# Side-chain substitutions in a minibinder against a HEAT repeat protein

The starting design was an 88-residue minibinder that laid its second helix across a HEAT repeat domain-containing protein from Planctomycetia.

Target sequence: MAAPAWSLETLIHTLFTGEKLPGETSDAPPWPLAWDDEYRRSTVISHIDQDYGELPQAIDALRRFAESGDVPEARMRCVELLGVKSQVKPLIEQLLEDEEPELRLYAIEYLLVNEPERFAELDQRFRDDEDFQIQDVLAIFKRGEPIPLYCYAMPEK

Starting design: MRRVRRFIDGVFEEVDRFLRGLEVLADRGDPERFYGLKDALFMRYRRAEKSLQYMLRREEVEEAEEIEEFMAREQEELKRTVEEIARR

Modelled complex:
């Protein structure tokens, strides 16, 4: 493997601020790519995981961004990676109350798989959730059917 | 079935936008952003596959398995396309 292009400290800074990476040459592209810092955040998250993913400092950064980041798509990316690393459990109770339905859905799915005895509680709390997928997952589980549960992040190997 | 078709069409419209972005990044020789955009594309595709499974079950689509297999085959073709773009 070639040496990482950026230090972990640099990647964490860009993750939380959205500021350009050092050495980033920025032309105004004919595409909206440079206009959307979601792609910069996603790029940074991928490099944190690829180059430093087992370091406690990297895991801590992913967790902090999952808890309080300002870009929901990038927060979901962090949650997925933490799930693959078996580091997501401490976040689950917070995610159940998140304003983003995709994050709530992840937490509900996690609990239905790992703590199915909580179904009655989840059903009572979420049967009237605004998100139809949350309503659907509860109905599917209640019928005894396997819930749709494909990992968002596939382990590289 | 009309909702399923509309959903799938939307997925491939987004795929097309990502592929055009990947072509631009490959042409500029920006491998770090290329990698990030590629990763985001496949993450969104997998999320779309999950959402589709919920939809297929909700509407009790008879052809659900065939549709899922179609999406998986298209993902493999997409991987090859992205690899070809990367080699430019």
């Amino acid at each position: 493997m070639a040496a990482p292009a950026w230090s972990l400290e640099t990647l964490i800074h860009t993750l939380f601020t959205g500021e350009k990476l050092p050495g980033e040459t920025s032309d105004a592209p004919p595409w909206p790519l440079a206009w959307d810092d979601e792609y910069r955040r996603s790029t940074v998250i991928s490099h944190i995981d690829q180059d430093y993913g087992e370091l406690p400092q990297a895991i801590d950064a992913l967790r902090r961004f999952a808890e309080s980041g300002d870009v929901p798509e990038a927060r979901m990316r962090c949650v997925e990676l933490l799930g693959v690393k078996s580091q997501v459990k401490p976040l689950i109770e917070q995610l159940l109350e998140d304003e983003e339905p995709e994050l709530r859905l992840y937490a509900i799915e996690y609990l239905l798989v790992n703590e199915p005895e909580r179904f009655a509680e989840l059903d009572q709390r979420f049967r009237d959730d605004e998100d139809f997928q949350i309503q659907d997952v509860l109905a599917i589980f209640k019928r005894g059917e396997p819930i749709p549960l494909y990992c968002y992040a596939m382990p590289e190997k | 079935m009309r909702r399923v078709r509309r959903f799938i069409d939307g997925v491939f419209e987004e795929v097309d936008r990502f592929l055009r972005g990947l072509e631009v990044l490959a042409d500029r020789g920006d491998p770090e952003r290329f990698y990030g955009l590629k990763d985001a594309l496949f993450m969104r595709y997998r999320r779309a596959e999950k959402s589709l499974q919920y939809m297929l079950r909700r509407e009790e689509v008879e052809e659900a398995e065939e549709i899922e297999e179609f999406m998986a085959r298209e993902q493999e073709e997409l991987k090859r396309t992205v690899e070809e773009i990367a080699r430019r």

Near the beginning of that helix, binder residues E32, Y35 and D39 met the target around S46, H47 and Q50. In the middle, the binder's R47 and K50 paired with target glutamates. At the far end, its Y54 and R57 rested against target I140 and P148.

All structures and binding outcomes here were predicted by computer, and none was measured. Each mutant was made from the best design so far, called the parent, and compared with it.

## 1. R to N at position 20

Binder R20, on the first helix, only grazed target W31. With asparagine there, predicted binding was essentially unchanged, and the parent stayed. N20 made no lasting contact with the target, suggesting that the arginine had contributed little.

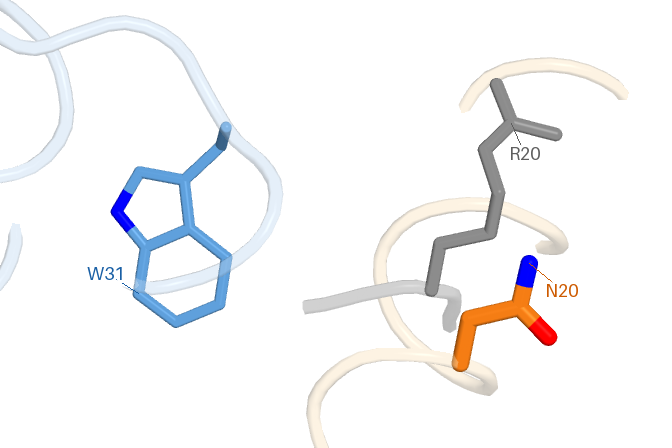
R to N at position 20 near target W31, with the old side chain in gray, the new one in orange and target residues in blue. Dashes in these pictures mark polar contacts in a single prediction; a bond that most other predictions lack is treated as absent in the text.

## 2. K to F at position 50

Midway along the second helix, binder K50 formed a salt bridge with target E109. Phenylalanine was predicted to diminish binding sharply and was not kept. The model found no reliable placement for this mutant, probably because a nonpolar ring left the E109 carboxylate without this polar partner.

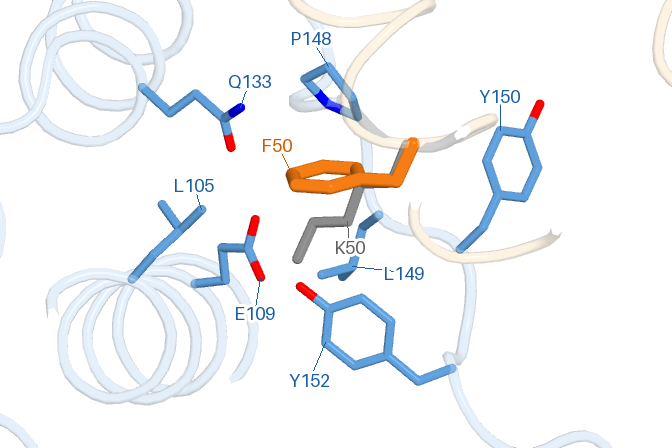
K to F at position 50, overlaid on the parent's pose among target L105, E109, L149 and Y150.

## 3. V to I at position 24

Binder V24, on the first helix, had no consistent contact with the target. The isoleucine mutant performed about as well as the parent in silico, so valine remained. The larger side chain did reach target P30, but this small contact at the rim apparently added little.

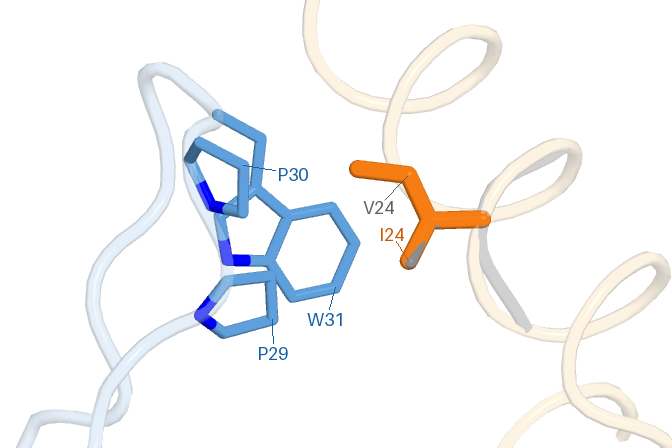
V to I at position 24 near target P29, P30 and W31, with the parent overlaid on the mutant's pose.

## 4. Y to G at position 54

Binder Y54 hydrogen-bonded to target E109 and nestled against Q133, D136, V137, I140 and P148. The predicted effect of glycine was strongly negative, and the parent stood. No convincing complex emerged. Glycine removes both the ring and its hydroxyl, which would leave this patch uncovered, and its flexibility may also have weakened the helix.

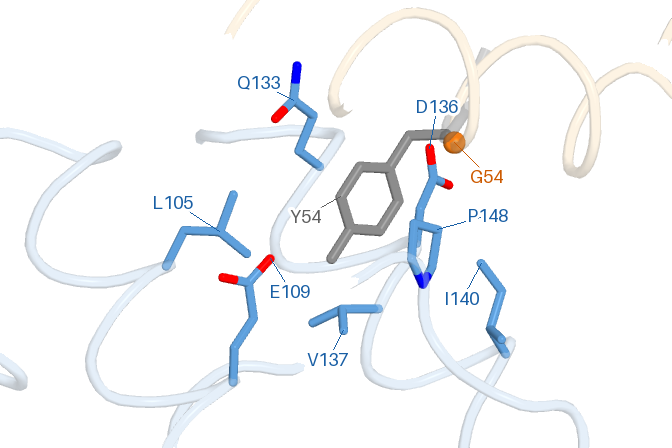
Y to G at position 54, overlaid on the parent's pose beside target E109, V137, I140 and P148.

## 5. K to R at position 50

Arginine replaced the binder lysine that paired with target E109. Predicted binding held roughly level, and the substitution was not adopted. R50 kept the salt bridge and also leaned against E109, so either long, positive side chain seemed able to serve this glutamate.

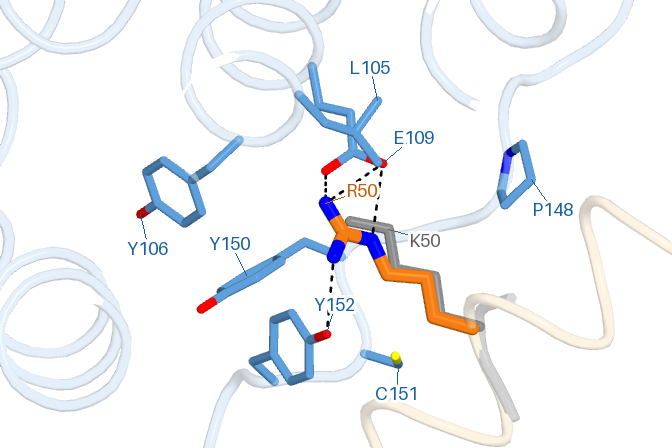
K to R at position 50, with target L105, Y106, E109 and Y150.

## 6. R to S at position 57

Late in the second helix, binder R57 lay against target I140 and P148 and hydrogen-bonded to the backbone of P146. The serine mutant was far less likely to bind, by the model, and was dropped. Its position on the target was uncertain. Serine is probably too short to reach that loop or cover the nonpolar surface beside it.

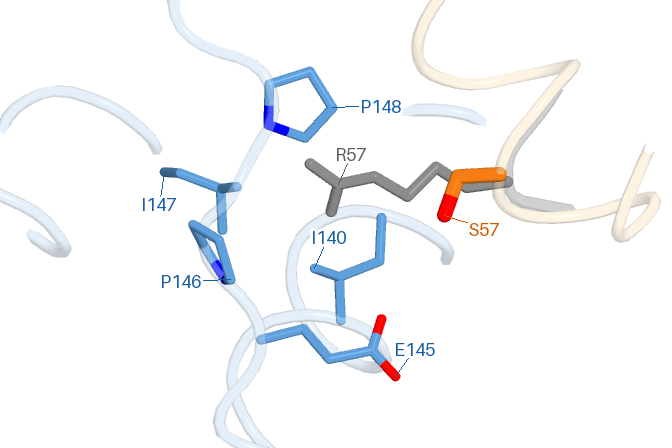
R to S at position 57, overlaid on the parent's pose near target I140, E145, P146 and P148.

## 7. Y to H at position 54

Histidine took the place of the binder tyrosine that linked target E109 to the patch around V137, I140 and P148. This mutant underperformed badly in silico, so tyrosine stayed. The model could not settle on a trustworthy arrangement. An aromatic ring alone appeared insufficient, perhaps because the smaller, more polar histidine cannot both cover the patch and reach E109.

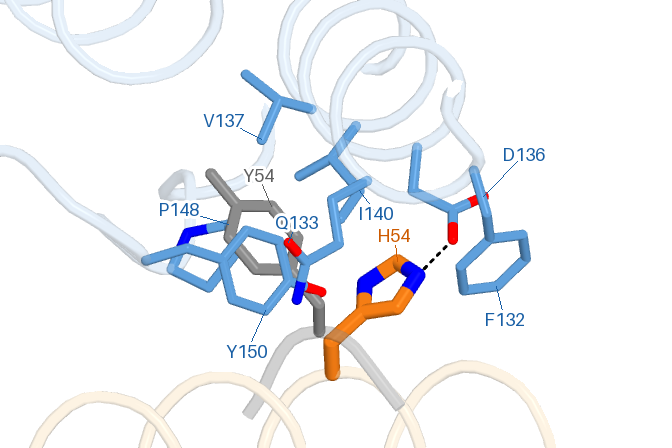
Y to H at position 54, with target Q133, D136, V137, I140 and P148.

## 8. K to H at position 50

Binder K50, with its salt bridge to target E109, was exchanged for histidine. Predicted binding improved, and this mutant became the parent. H50 hydrogen-bonded to E109 and fitted against it and target L105, L149 and Y150. The likely advantage was that a compact, flat ring could contact the surrounding hydrophobic side chains while still offering the glutamate a hydrogen-bond donor.

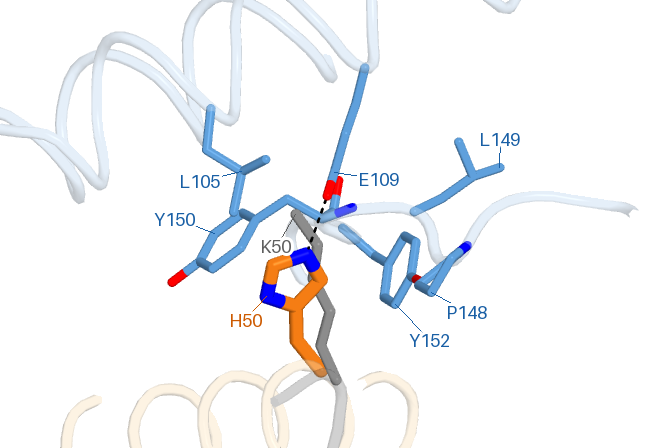
K to H at position 50, with target L105, E109, L149 and Y150.

## 9. G to Q at position 36

Binder G36, early in the second helix, only brushed target Y39 and T43. Glutamine greatly reduced predicted binding, leaving the H50 parent in place. There was no dependable bound structure to inspect. The helix may pass so close to the target here that a long side chain has no room.

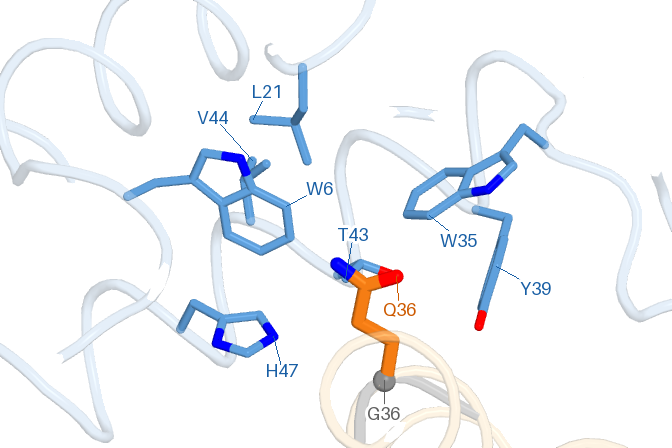
G to Q at position 36, overlaid on the parent's pose near target Y39, T43, V44 and H47.

## 10. H to S at position 50

The parent's H50 touched target L105, L149 and Y150 and hydrogen-bonded to E109. Serine had a large negative predicted effect and was discarded. The binder no longer had a well-defined placement. Although serine can donate a hydrogen bond, it probably fell short of E109 and left the ring's space empty.

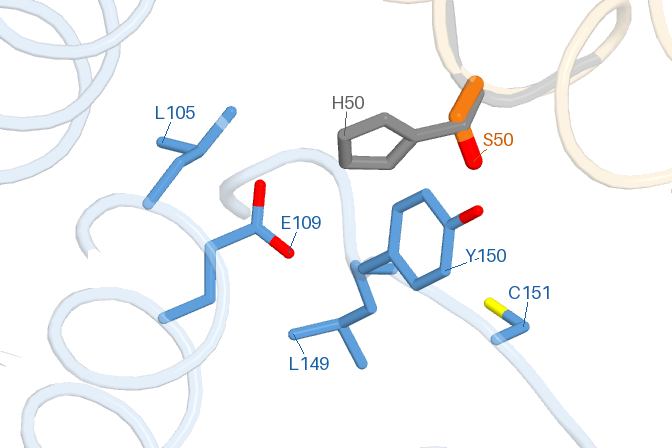
H to S at position 50, overlaid on the parent's pose among target L105, E109, L149 and Y150.

## 11. Y to L at position 35

Binder Y35 sat against target S46 and Q50, with a hydrogen bond to the latter. Leucine was predicted to boost binding substantially and was carried forward alongside H50.

L35 gave up the hydrogen bond but contacted target H47 as well as S46 and Q50. Elsewhere, binder D39 gained packing against target R77, while binder R47 lost its contact with target M76. Leucine may have fitted this face of the target helix more snugly, and a hydrogen bond at the edge of an interface is often worth little because water competes for it.

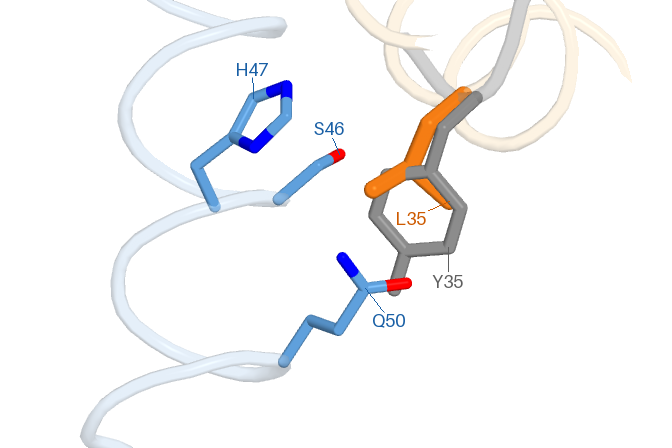
Y to L at position 35, with target S46, H47 and Q50.

## 12. D to A at position 39

Binder D39 hydrogen-bonded to target S46 and formed a salt bridge with R77, pressing against both. With alanine, predicted binding was much reduced, and aspartate was retained.

A39 had no stable contact, and the binder shifted. Its R17 left target W31, and its R44 and R57 lost salt bridges to target E73 and E145, respectively. Such widespread losses suggest that the aspartate helped hold the whole binder in register.

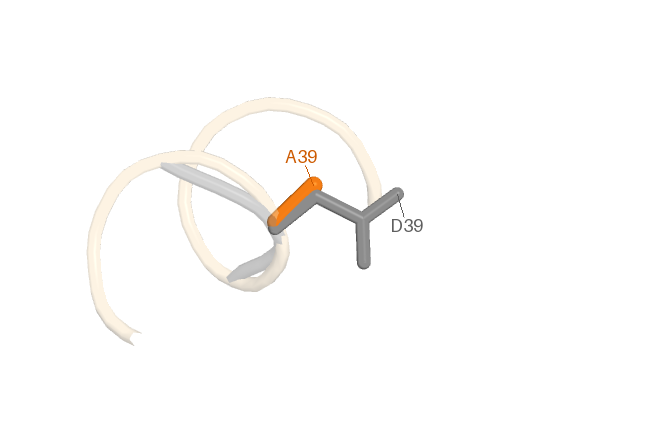
D to A at position 39, with the parent overlaid on the mutant's pose and no target residue near enough to draw.

## 13. R to E at position 17

On the first helix, binder R17 rested on target W31. Reversing its charge with glutamate had a roughly neutral predicted effect, and the parent was kept. E17 made no persistent contact, which implied that this touch on W31 was dispensable.

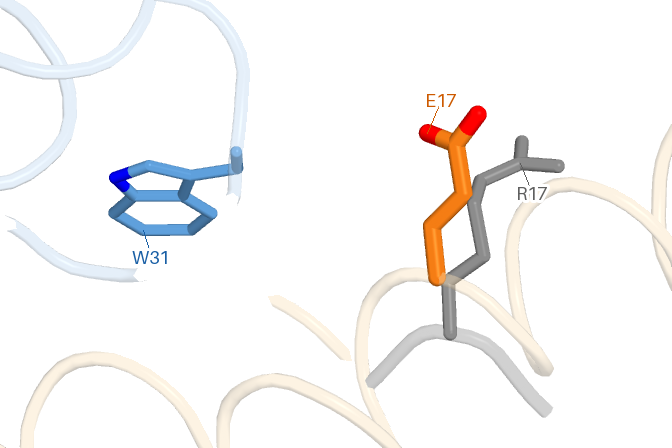
R to E at position 17, beside target W31.

## 14. H to L at position 50

Leucine replaced the binder histidine that hydrogen-bonded to target E109 amid L105, L149 and Y150. By the model, this mutant was much less likely to bind, so H50 remained. No credible docking resulted. Like phenylalanine, leucine offers E109 no polar group, supporting the idea that hydrophobic bulk alone does not satisfy this site.

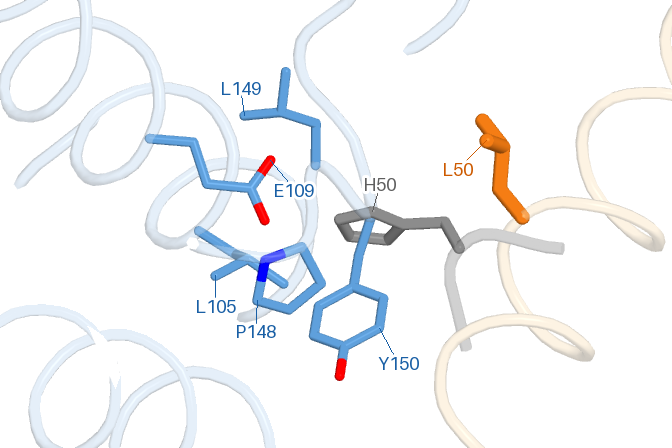
H to L at position 50, with target L105, E109, L149 and Y150.

## 15. L to M at position 25

Binder L25, on the first helix, contacted target P30. The methionine mutant underperformed by a wide margin in silico and was set aside. It could not be placed reliably, and the modest P30 contact does not explain so large an effect. One possibility is that leucine also supported the binder's own fold.

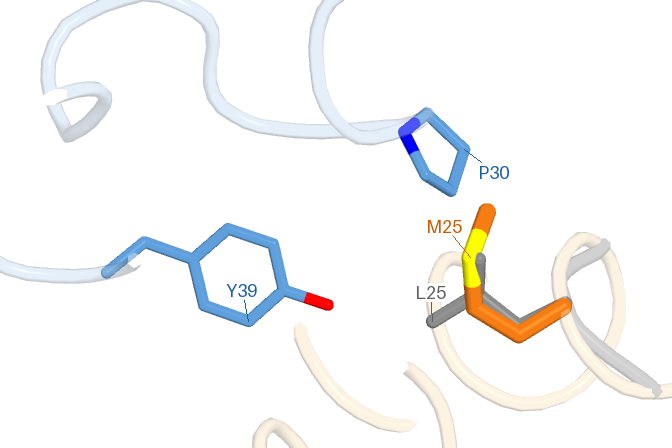
L to M at position 25, overlaid on the parent's pose near target P30 and Y39.

## 16. G to Q at position 36

Glutamine was tried again, now in the parent carrying L35, where binder G36 skimmed target Y39, S42, T43 and S46. The predicted effect was once more strongly negative, and glycine stayed. Again no clear binding mode emerged. Seeing this in both backgrounds was consistent with crowding against the target helix.

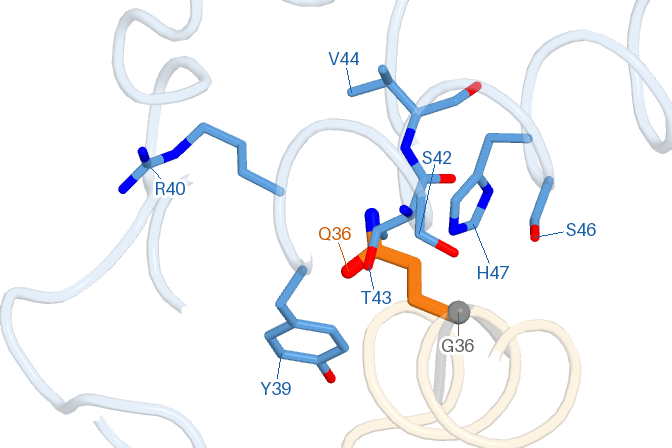
G to Q at position 36, overlaid on the parent's pose near target Y39, S42, T43 and S46.

## 17. M to F at position 43

Binder M43, near the middle of the second helix, lay against target M76 and R77. The phenylalanine mutant outperformed the parent in silico and replaced it. F43 kept those contacts and added target E80, although binder D39 lost its packing against R77 while keeping the salt bridge. A broad, rigid ring probably covered M76 and the hydrocarbon portions of R77 and E80 better than flexible methionine did.

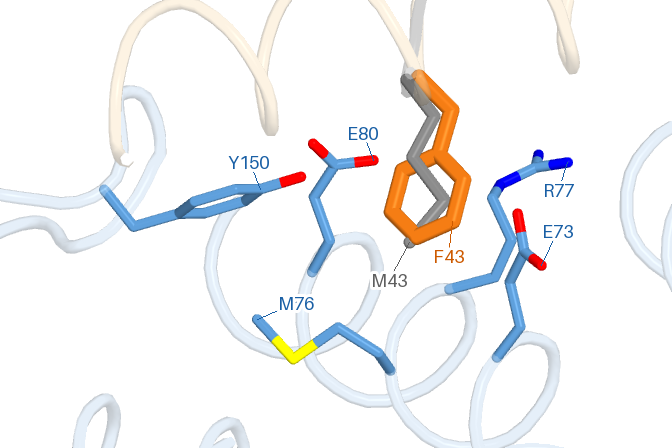
M to F at position 43, with target M76, R77 and E80.

## The final design and what this target wants

The best design of the series combined Y to L at position 35, M to F at position 43 and K to H at position 50. Its predicted binding was greatly improved over the start, and its interface was modelled with confidence.

Final design: MRRVRRFIDGVFEEVDRFLRGLEVLADRGDPERFLGLKDALFFRYRRAEHSLQYMLRREEVEEAEEIEEFMAREQEELKRTVEEIARR

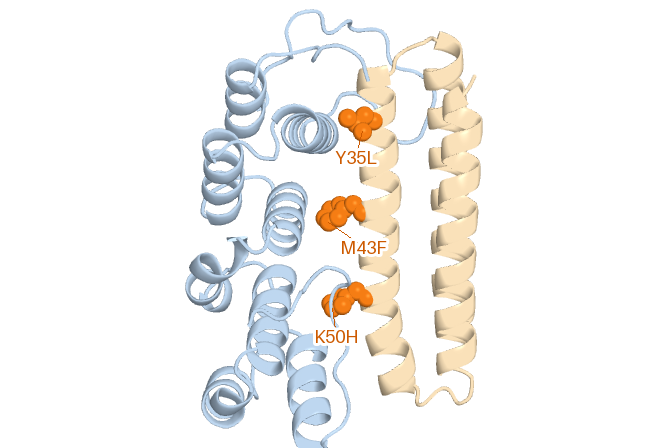
The final complex, with the target in pale blue, the binder in pale orange and side chains that differ from the start as orange spheres.

The predictions favored an interface carried mainly by the binder's second helix. At one end, they preferred leucine at 35 against target S46, H47 and Q50, tiny glycine at 36, and aspartate at 39 to engage target S46 and R77. In the middle, they favored an aromatic ring at 43 over target M76, R77 and E80. Nearby binder arginines at 44, 46 and 47 paired with target glutamates, though these positions were never varied.

Binder position 50 appeared to need a hydrogen-bond donor that could reach target E109, with histidine ranking above lysine and arginine. At the far end, the model favored tyrosine at 54 to span target E109 and the hydrophobic patch around I140, and a long arginine at 57 to reach the target loop at E145 and P146.

The predictions argued against nonpolar or very short side chains at 50, smaller ones at 39, 54 and 57, and added bulk at 36. On the binder's first helix, positions 17, 20 and 24 tolerated the substitutions tried, while position 25 strongly favored leucine over methionine.